User: The target is the 16S rRNA (guanine(966)-N(2))-methyltransferase RsmD from Eggerthellaceae.

Target sequence: MRVISGIYRGRPLKAPKGSGTRPTTDRVKETLMSSLVSAYGSLEGACVLDAFAGSGALGIECLSRGASSAQFFERDKAALEALRANIAALNIPPERARVFRADVMKNPPLFGSVPFDIVFLDPPYAYDAADVLALVQTLAEKGRLSANAVVSYERDASAAIMPYLGKNALDMKIIASKRFGGTVIDLLGFAAD

Starting nanobody, numbered sequentially: QVQLVESGGGSVQAGGSLRLSCAASGNVSSIHRMGWFRQGPGKEREGVASIKLSDGKTYYTDSVKGRFTISQDNAKNTIYLQMNSLKPEDTAMYFCAGRVNRVRGRLWPGFYNYWGRGTQVTVSS

Backbone model:
């Protein structure tokens, strides 16, 4: 796995210790980042939340493309080791990359003056879409999402999210959707007023 | 930029009424939605009511529906909050706010760009 574009382009990224290579990961990341830039625009100055960070590949890619900061939430020890190693290897300044060993669902980042512009949600499949999208709603209500925020939600293709979108739940809509076998990535933005 | 100035706050007994005003000046044509927010003692700021300036459509938090009415006078660049049947729990600093973005979240403070300094409303029992 490598950084695709920006100031860290071509730099290798360590994966968490575990079984198997993820052979579509770089292709999926490339497609996701292209869709994200199309939906959001330039990442220069963006504030990023990598809520289920893993190795931090998505948050780091945003930093490489000019994001001003990224916050990374990860509870798994092996993933945190890879994430911290990647940040260290790239010499990313601490003010640009903050790492939290926490379950974002239990300890969400509700405090801070700068709202997030980009949010990555790649939860373990044990989390219901209702709970994941409730996190998004809580962040919005607490002023932690910018009005132009784009939320990337990676889910199993069988998980339905449409019941949780709209004016009576989460005021967001799908602005792009990409399918990779049994996995779907939805880009969400706030619905028009 | 936009400046917002609230007026009309004061003290009233429970069951009474007050009318708040908020005059907007500066680049007011950029504003999509204006609203009223409040912050009670020891509480977080919460949305009360908002109005979409282009069509006058209104939105209210549940605790004020039927008691409060937001309205606008576009000729004066002013919005109003008519507060009837006031309760002690309505005691708060009331803030006028305006936003330029055109997304939902009609009562979410984080979507509002411009804020007034606030006007105190005190409701005695």
């Amino acid at each position: 796995m490598r950084v695709i574009s920006g100031i860290y382009r071509g730099r290798p990224l360590k994966a968490p210790k575990g079984s198997g290579t993820r052979p579509t990961t770089d292709r999926v990341k490339e497609t996701l980042m292209s869709s994200l830039v199309s939906a959001y625009g330039s990442l220069e100055g963006a504030c990023v939340l990598d809520a289920f960070a893993g190795s931090g590949a998505l948050g780091i890619e945003c930093l490489s493309r000019g994001a001003s900061s990224a916050q990374f939430f990860e509870r798994d020890k092996a993933a945190l080791e890879a994430l911290r190693a990647n940040i260290a290897a790239l010499n990313i300044p601490p003010e640009r990359a903050r790492v939290f060993r926490a379950d974002v669902m239990k300890n969400p980042p509700l405090f801070g003056s700068v709202p997030f512009d980009i949010v990555f949600l790649d939860p373990p499949y044990a989390y219901d879409a209702a709970d994941v999208l409730a996190l998004v709603q809580t962040l919005a209500e607490k002023g932690r999402l910018s009005a132009n925020a784009v939320v990337s939600y990676e889910r199993d293709a069988s998980a339905a999210i449409m019941p949780y979108l709209g004016k009576n739940a989460l005021d967001m809509k799908i602005i792009a959707s990409k399918r990779f076998g049994g996995t779907v990535i939805d880009l969400l933005g706030f619905a028009a007023d | 930029q936009v400046q917002l100035v609230e007026s009309g706050g004061g003290s009233v007994q429970a069951g009474g009424s007050l009318r708040l005003s908020c005059a907007a000046s500066g680049n007011v044509s950029s504003i999509h939605r204006m609203g009223w927010f409040r912050q009670g003692p020891g509480k977080e700021r919460e949305g009360v009511a908002s109005i979409k300036l282009s069509d006058g459509k209104t939105y209210y938090t549940d605790s004020v529906k039927g008691r409060f009415t937001i309205s606008q006078d576009n000729a004066k660049n002013t919005i109003y909050l008519q507060m009837n049947s006031l309760k002690p729990e309505d005691t708060a600093m009331y803030f006028c706010a305006g936003r330029v973005n055109r997304v939902r979240g009609r009562l979410w403070p984080g979507f509002y760009n411009y804020w007034g300094r606030g006007t105190q409303v005190t409701v005695s029992s």

Model: All structures and binding effects here are computed estimates, not measurements.

User: The first variant changes the binder's Arg33 to Tyr, Lys52 to Asn and Trp108 to Asp. Arg33 in CDR1 salt-bridges target Asp193, Lys52 in CDR2 hydrogen-bonds to that residue's backbone, and Trp108 in CDR3 packs against target Ala140, Glu141 and Phe190. Which way does predicted binding move?

Model: Sharply downward, by prediction, with no reliable pose. Removing two positive charges near an aspartate and putting an acid on a partly nonpolar patch could both hurt. The starting design remains the baseline.

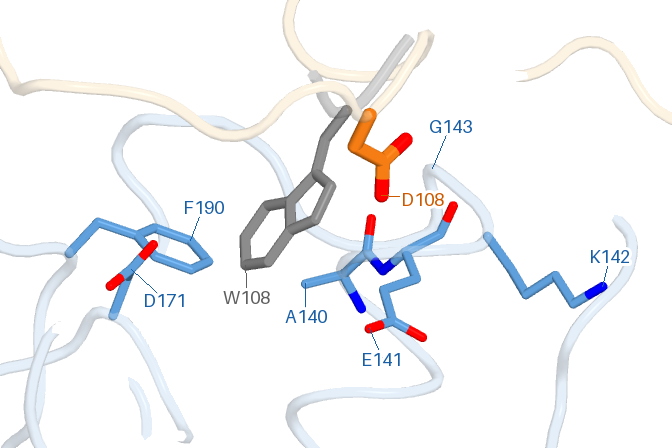
Trp108 to Asp on the baseline pose near target Ala140, Glu141 and Phe190, with the old side chain gray, the new orange and target residues blue. Throughout, dashed lines are the polar contacts of just the one model drawn; the description keeps to bonds found in a majority of the models.

User: Next come Val103 to Asp, Arg106 to His and Trp108 to Leu, all in CDR3. Val103 rests on target Ala147 and Phe190, and Arg106 salt-bridges target Asp193. Would these be expected to raise or lower binding?

Model: Lower it greatly, most likely. No dependable pose emerges. Placing a charge on Val103's hydrophobic seat is a plausible cause, though the edits cannot be separated.

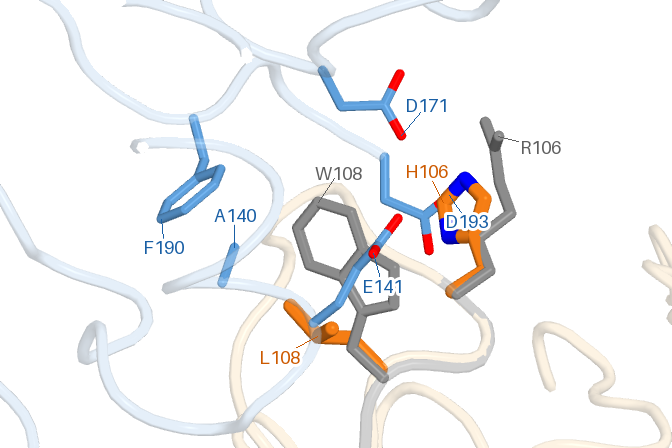
Trp108 to Leu and Arg106 to His on the baseline pose, near target Phe190 and Asp193.

User: Is modelled binding better with Arg104 to Lys and Trp108 to Leu? Arg104 in CDR3 packs against target Asp171, Ala191 and Asp193, salt-bridges Asp171, and hydrogen-bonds to the backbones of Ala191 and Ala192.

Model: Yes, it is predicted to be better, and both edits enter the baseline. Lys104 keeps the packing and the backbone bond to Ala191 but loses the salt bridge and the Ala192 bond. Leu108 covers the same residues as tryptophan, and binder Phe111 gains contact with target Ser146. Smaller side chains may let the loop settle more comfortably.

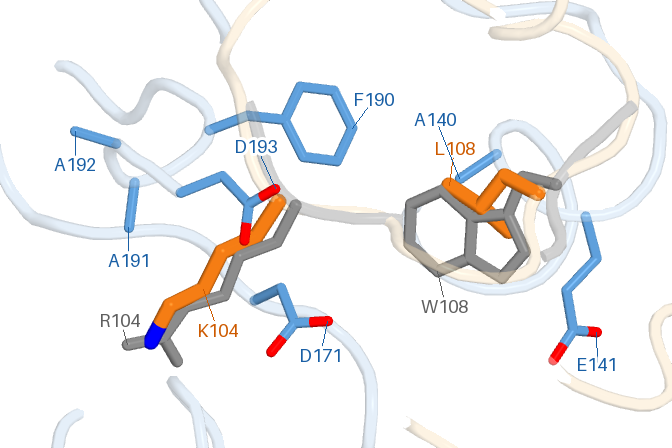
Arg104 to Lys and Trp108 to Leu, with target Ala140, Asp171, Phe190 and Ala191.

User: In CDR3, Arg102 bonds backbone to backbone with target Asp193, Gly105 grazes target Asp171, and Arg106 now only brushes both. Where do Arg102 to Lys, Gly105 to Leu and Arg106 to Tyr take computed binding?

Model: Far downward, in the prediction. Lys102 keeps the backbone bond, Leu105 reaches target Phe190, and Tyr106 packs and hydrogen-bonds with Asp193, while Lys104 loses its contact there. The added contacts do not explain the drop; perhaps the loop needs glycine's flexibility.

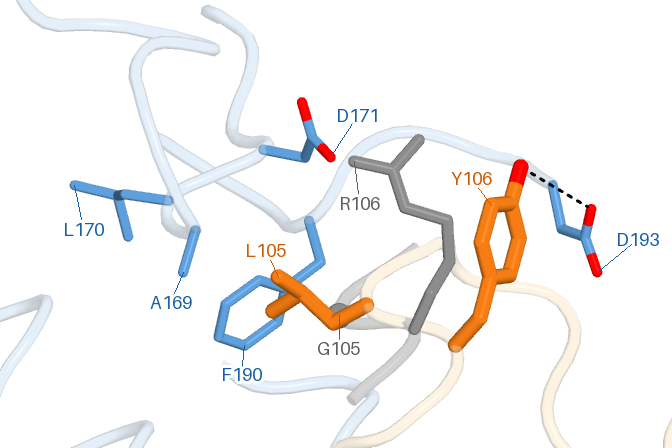
Gly105 to Leu and Arg106 to Tyr, with target Asp171, Phe190 and Asp193.

User: Are Lys52 to Arg and Lys104 to His predicted to raise or lower binding? Lys52 bonds to target Asp193's backbone, and Lys104 lies against target Asp171, Ala191 and Asp193.

Model: A large drop is expected. Arg52 adds a salt bridge to Asp193, and His104 hydrogen-bonds to Asp171 but no longer packs on Asp193. A rigid ring may fit less well than a flexible chain, but the contacts give no clear answer.

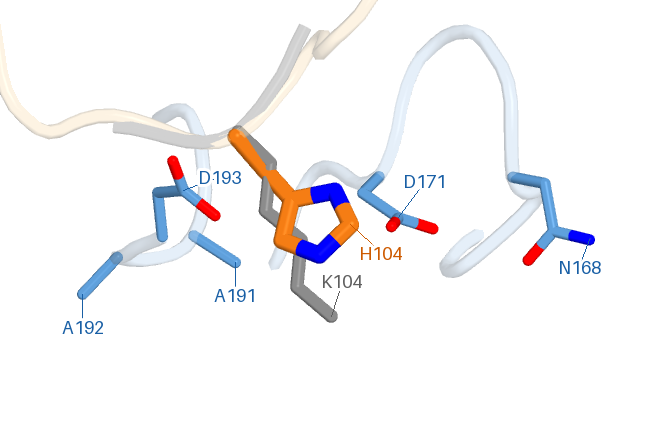
Lys104 to His, with target Asp171, Ala191 and Asp193.

User: Is the binder expected to do better with Arg33 to Gly and Arg99 to Leu? Arg33 pairs with target Asp193, which Arg99 in CDR3 only skims.

Model: No, predicted binding is much worse, and the pose is uncertain. Both edits strip positive charge from around Asp193, which ends the target chain as given and probably needs that compensation.

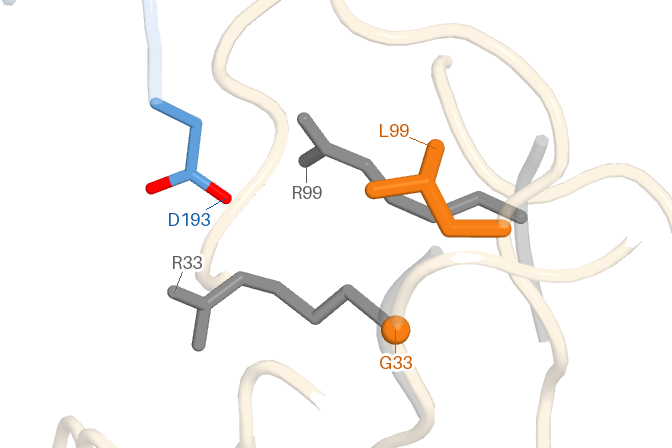
Arg33 to Gly and Arg99 to Leu on the baseline pose, beside target Asp193.

User: In what direction do Arg102 to Tyr, Gly105 to Leu and Phe111 to Trp move predicted binding? Arg102 bonds to target Asp193's backbone, Gly105 grazes target Asp171, and Phe111 in CDR3 sits on target Ser146, Ala147 and Phe190.

Model: Steeply downward, as modelled, without a trustworthy pose. Tryptophan may be too large for Phe111's site, and leucine at 105 may again restrict the loop.

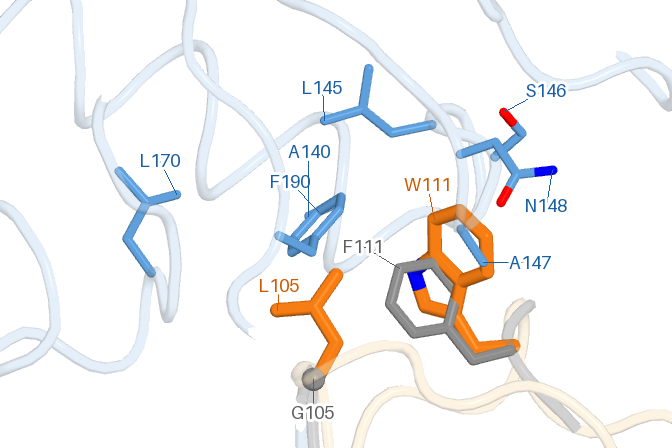
Phe111 to Trp and Gly105 to Leu on the baseline pose, near target Ser146, Ala147 and Phe190.

User: Take Arg33 to Gln, Val103 to Ile and Leu108 to Phe. Arg33 pairs with target Asp193, Val103 touches target Ala147 and Phe190, and Leu108 touches target Ala140, Glu141 and Phe190. Is computed binding raised or lowered?

Model: Most likely lowered a great deal, with no convincing pose. Glutamine cannot form a salt bridge, and the two larger hydrophobic residues might crowd each other around Phe190.

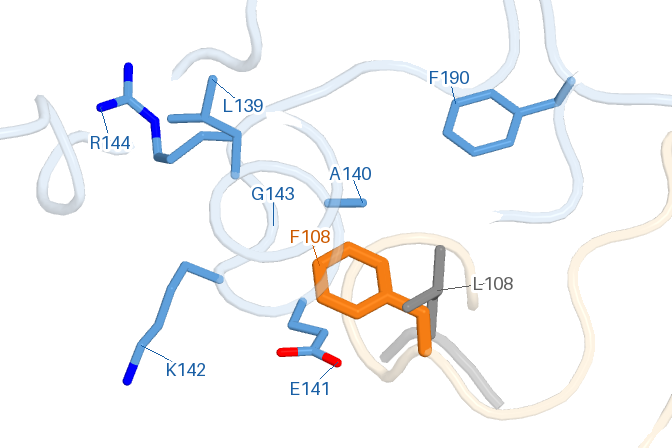
Leu108 to Phe on the baseline pose, near target Ala140, Glu141 and Phe190.

User: Is predicted binding better with Arg33 to Tyr and Arg106 to Lys? Arg33 has its salt bridge to target Asp193, while Arg106 lightly touches that residue and target Asp171.

Model: No, it is computed to be far worse, and the binder finds no secure placement. The edit at 106 preserves charge at a marginal contact, so losing Arg33 is the likelier cause.

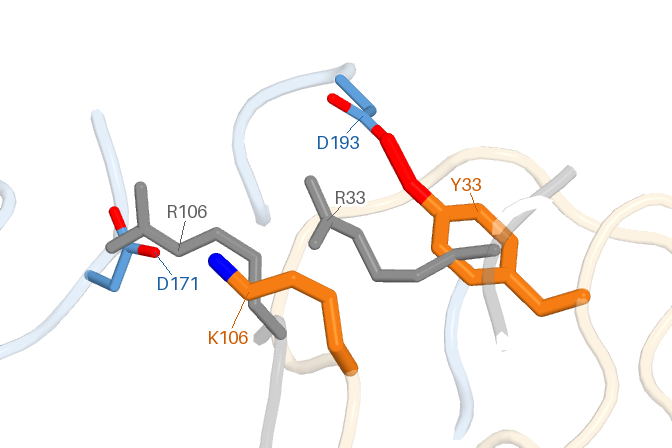
Arg106 to Lys and Arg33 to Tyr, with target Asp171 and Asp193.

User: With those same two arginines facing target Asp193, which way do Arg33 to Lys and Arg106 to Tyr send modelled binding?

Model: Strongly downward, the prediction says. Lys33 keeps the salt bridge, Lys52 gains one, and Tyr106 packs and hydrogen-bonds with Asp193. However, binder His32 loses its hydrogen bond and packing there. The arrangement around this aspartate seems to matter as well as the charge.

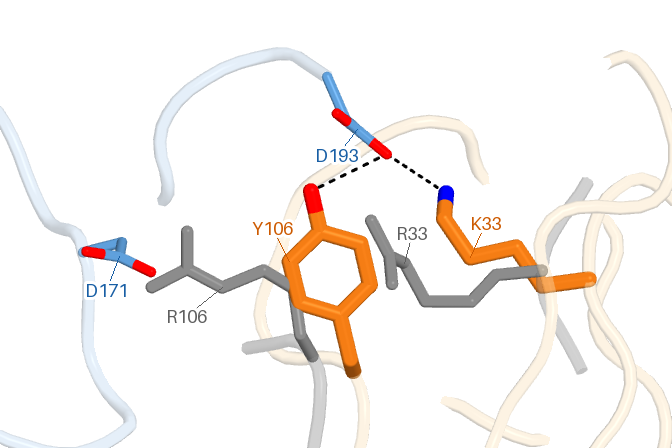
Arg106 to Tyr and Arg33 to Lys, with target Asp171 and Asp193.

User: Would Arg102 to Lys, Lys104 to Leu and Gly110 to Asn be expected to raise or lower binding? Arg102 and Lys104 bond to the backbones of target Asp193 and Ala191, respectively, and Gly110 in CDR3 scarcely reaches target Gly143.

Model: Raise it, most likely, and all three join the baseline. Both backbone bonds survive. Leu104 adds packing on target Ala192, and Asn110 packs against Gly143 and hydrogen-bonds to target Leu145's backbone, though Leu108 loses contact with target Glu141. Leucine plausibly suits the alanines, and an amide suits exposed backbone, but no single edit can be credited.

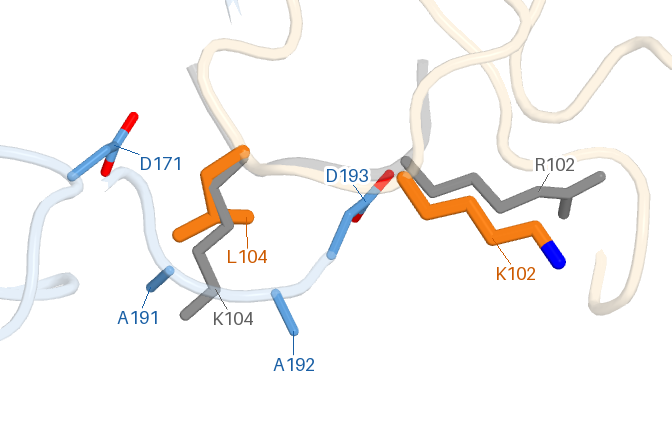
Lys104 to Leu and Arg102 to Lys, with target Asp171, Ala191, Ala192 and Asp193.

User: Does computed binding improve with Asn101 to Lys and Asn110 to Leu? Asn101 in CDR3 rests on target Ala147, and Asn110 contacts target Gly143 and Leu145.

Model: No, it is predicted to be much worse, with the pose in doubt. Leucine's side chain cannot hydrogen-bond and may fit poorly against the target's loop, while lysine brings a charge beside a nonpolar alanine.

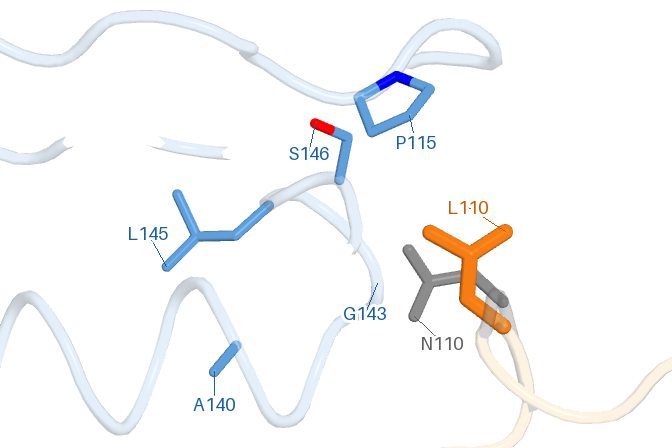
Asn110 to Leu, with target Gly143, Leu145 and Ser146.

User: Where do Leu104 to Ser and Phe111 to Ile move modelled binding? Leu104 packs against target Asp171 and Ala191 through Asp193, and Phe111 against target Ser146, Ala147 and Phe190.

Model: Far downward, by prediction, and no pose is credible. Both edits shrink side chains with broad contacts, probably leaving too little surface to hold CDR3 in place.

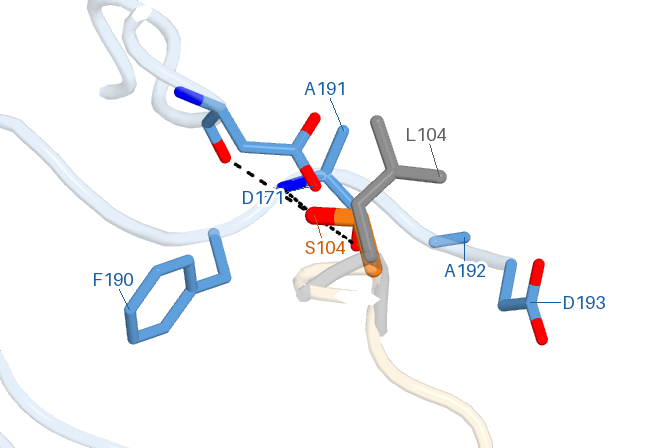
Leu104 to Ser, with target Asp171, Ala191, Ala192 and Asp193.

User: Would Arg33 to Lys and Gly105 to Asn be expected to raise or lower it? Arg33 still pairs with target Asp193, and Gly105's backbone now hydrogen-bonds to target Asp171.

Model: Lower it substantially, most likely; the pose cannot be trusted. Lysine lacks arginine's broad hydrogen-bonding head, and asparagine may disturb the backbone shape at 105. Either could be responsible.

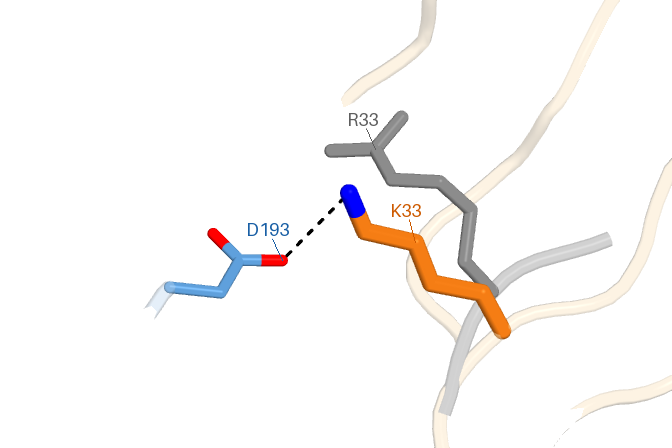
Arg33 to Lys, beside target Asp193.

User: Is predicted binding better with Gly105 to Ala and Leu108 to Ile? Gly105 bonds to target Asp171, and Leu108 packs on target Ala140.

Model: No, the modelled result is far worse. Ile108 keeps the Ala140 contact, but Ala105 loses the hydrogen bond and only grazes Asp171 and target Phe190. Leu104 also slips off target Ala192. Even a methyl group at 105 may reshape the loop, although isoleucine's branching could contribute.

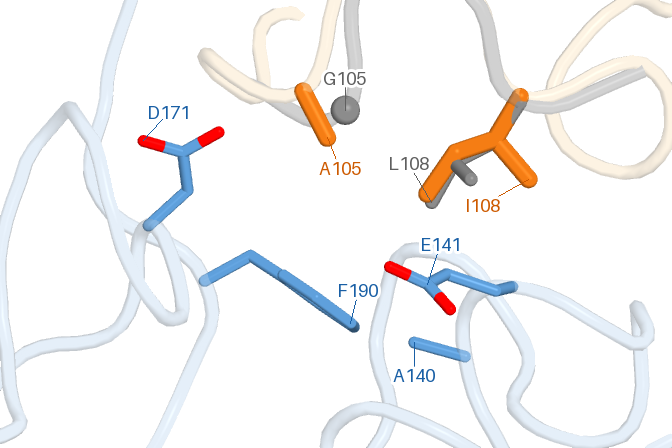
Leu108 to Ile and Gly105 to Ala, with target Ala140, Asp171 and Phe190.

User: In what direction do Asn101 to Leu and Asn110 to Ser move computed binding? Asn101 touches target Ala147, and Asn110 packs on target Gly143 and bonds to target Leu145.

Model: In neither; predicted binding stays about level, and the baseline stands. Leu101 keeps the Ala147 contact, while Ser110 loses the hydrogen bond and just brushes target Ala140 and Gly143. Binder Glu44, Tyr59 and Leu104 gain packing on target Lys142, Asp171 and Lys173, respectively, though Leu104 leaves Ala192. The gains may offset the losses, so the Leu145 bond appears dispensable here.

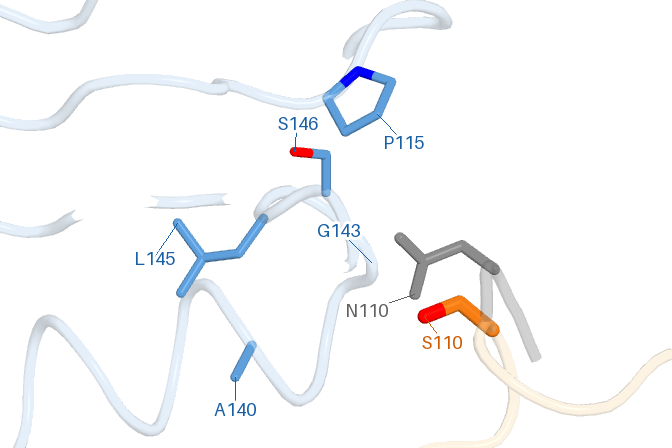
Asn110 to Ser, with target Ala140, Gly143 and Leu145.

User: Are Leu108 to Gly and Asn110 to Asp predicted to raise or lower binding? Leu108 contacts target Ala140, and Asn110 contacts target Gly143 and Leu145.

Model: A steep fall is expected, with no reliable pose. Glycine gives up the packing side chain, and aspartate probably places negative charge near backbone carbonyls to which it cannot donate a hydrogen bond.

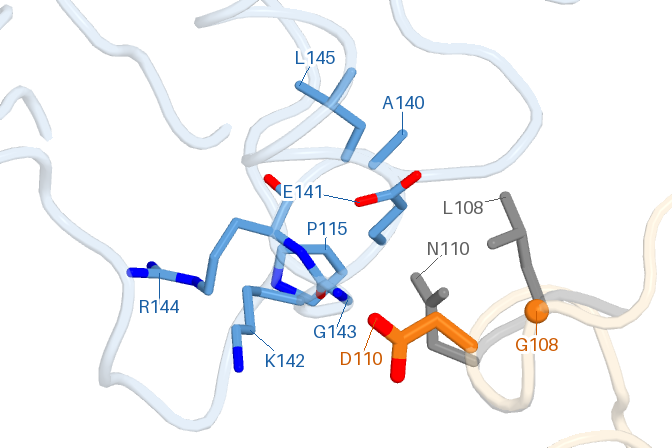
Asn110 to Asp and Leu108 to Gly on the baseline pose, near target Ala140, Gly143 and Leu145.

User: Is the binder expected to do better with Lys52 to Arg, Lys102 to Arg and Leu108 to Arg? Both lysines bond to target Asp193's backbone, Lys52 also packs on it, and Leu108 rests on target Ala140.

Model: No, predicted binding is worse. Both backbone bonds remain, Arg52 and Arg106 gain salt bridges to Asp193, and Arg108 packs and hydrogen-bonds with Ala140 while salt-bridging target Asp171. But His32 loses its packing on Asp193, Gly105 its bond to Asp171, and framework Glu44 its salt bridge to target Lys142. The new pairings seem to displace more useful ones.

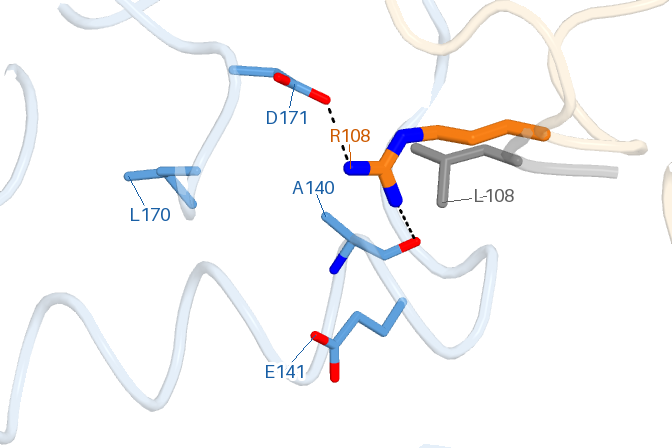
Leu108 to Arg, with target Ala140, Glu141 and Asp171.

User: Which design is best overall?

Model: The baseline carrying Arg102 to Lys, Arg104 to Leu, Trp108 to Leu and Gly110 to Asn. It is predicted to bind far better than the start, with a confidently modelled interface.

Its sequence is: QVQLVESGGGSVQAGGSLRLSCAASGNVSSIHRMGWFRQGPGKEREGVASIKLSDGKTYYTDSVKGRFTISQDNAKNTIYLQMNSLKPEDTAMYFCAGRVNKVLGRLLPNFYNYWGRGTQVTVSS

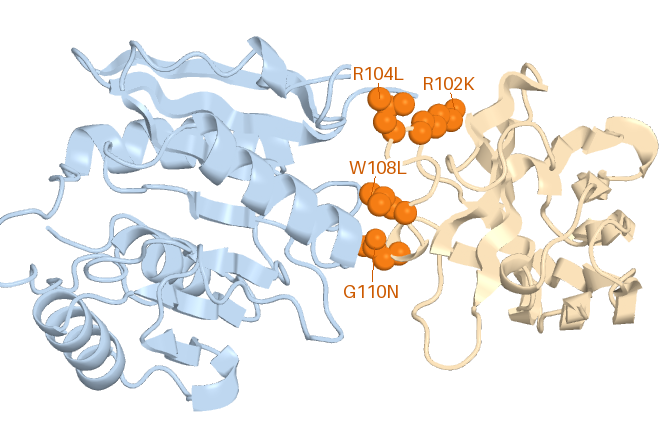
The whole final complex, with the target pale blue, the binder pale orange and side chains that differ from the start as orange spheres.

User: What does this target want from a binder?

Model: The predictions favor surrounding target Asp193 with binder His32, Arg33 and Lys52, and pairing Glu44 with target Lys142. In CDR3, they favor backbone bonds from 102, 104 and 105 to target Asp193, Ala191 and Asp171, with leucine at 104 and glycine at 105. Hydrophobic Val103 and Phe111 cover target Ala147 and Phe190, Leu108 covers target Ala140, and a small, neutral polar residue suits 110.

They argue against replacing Arg33 or Gly105, putting acids at 103, 108 or 110, and adding salt bridges at the expense of existing contacts. Because edits always come in groups, each preference is an inference.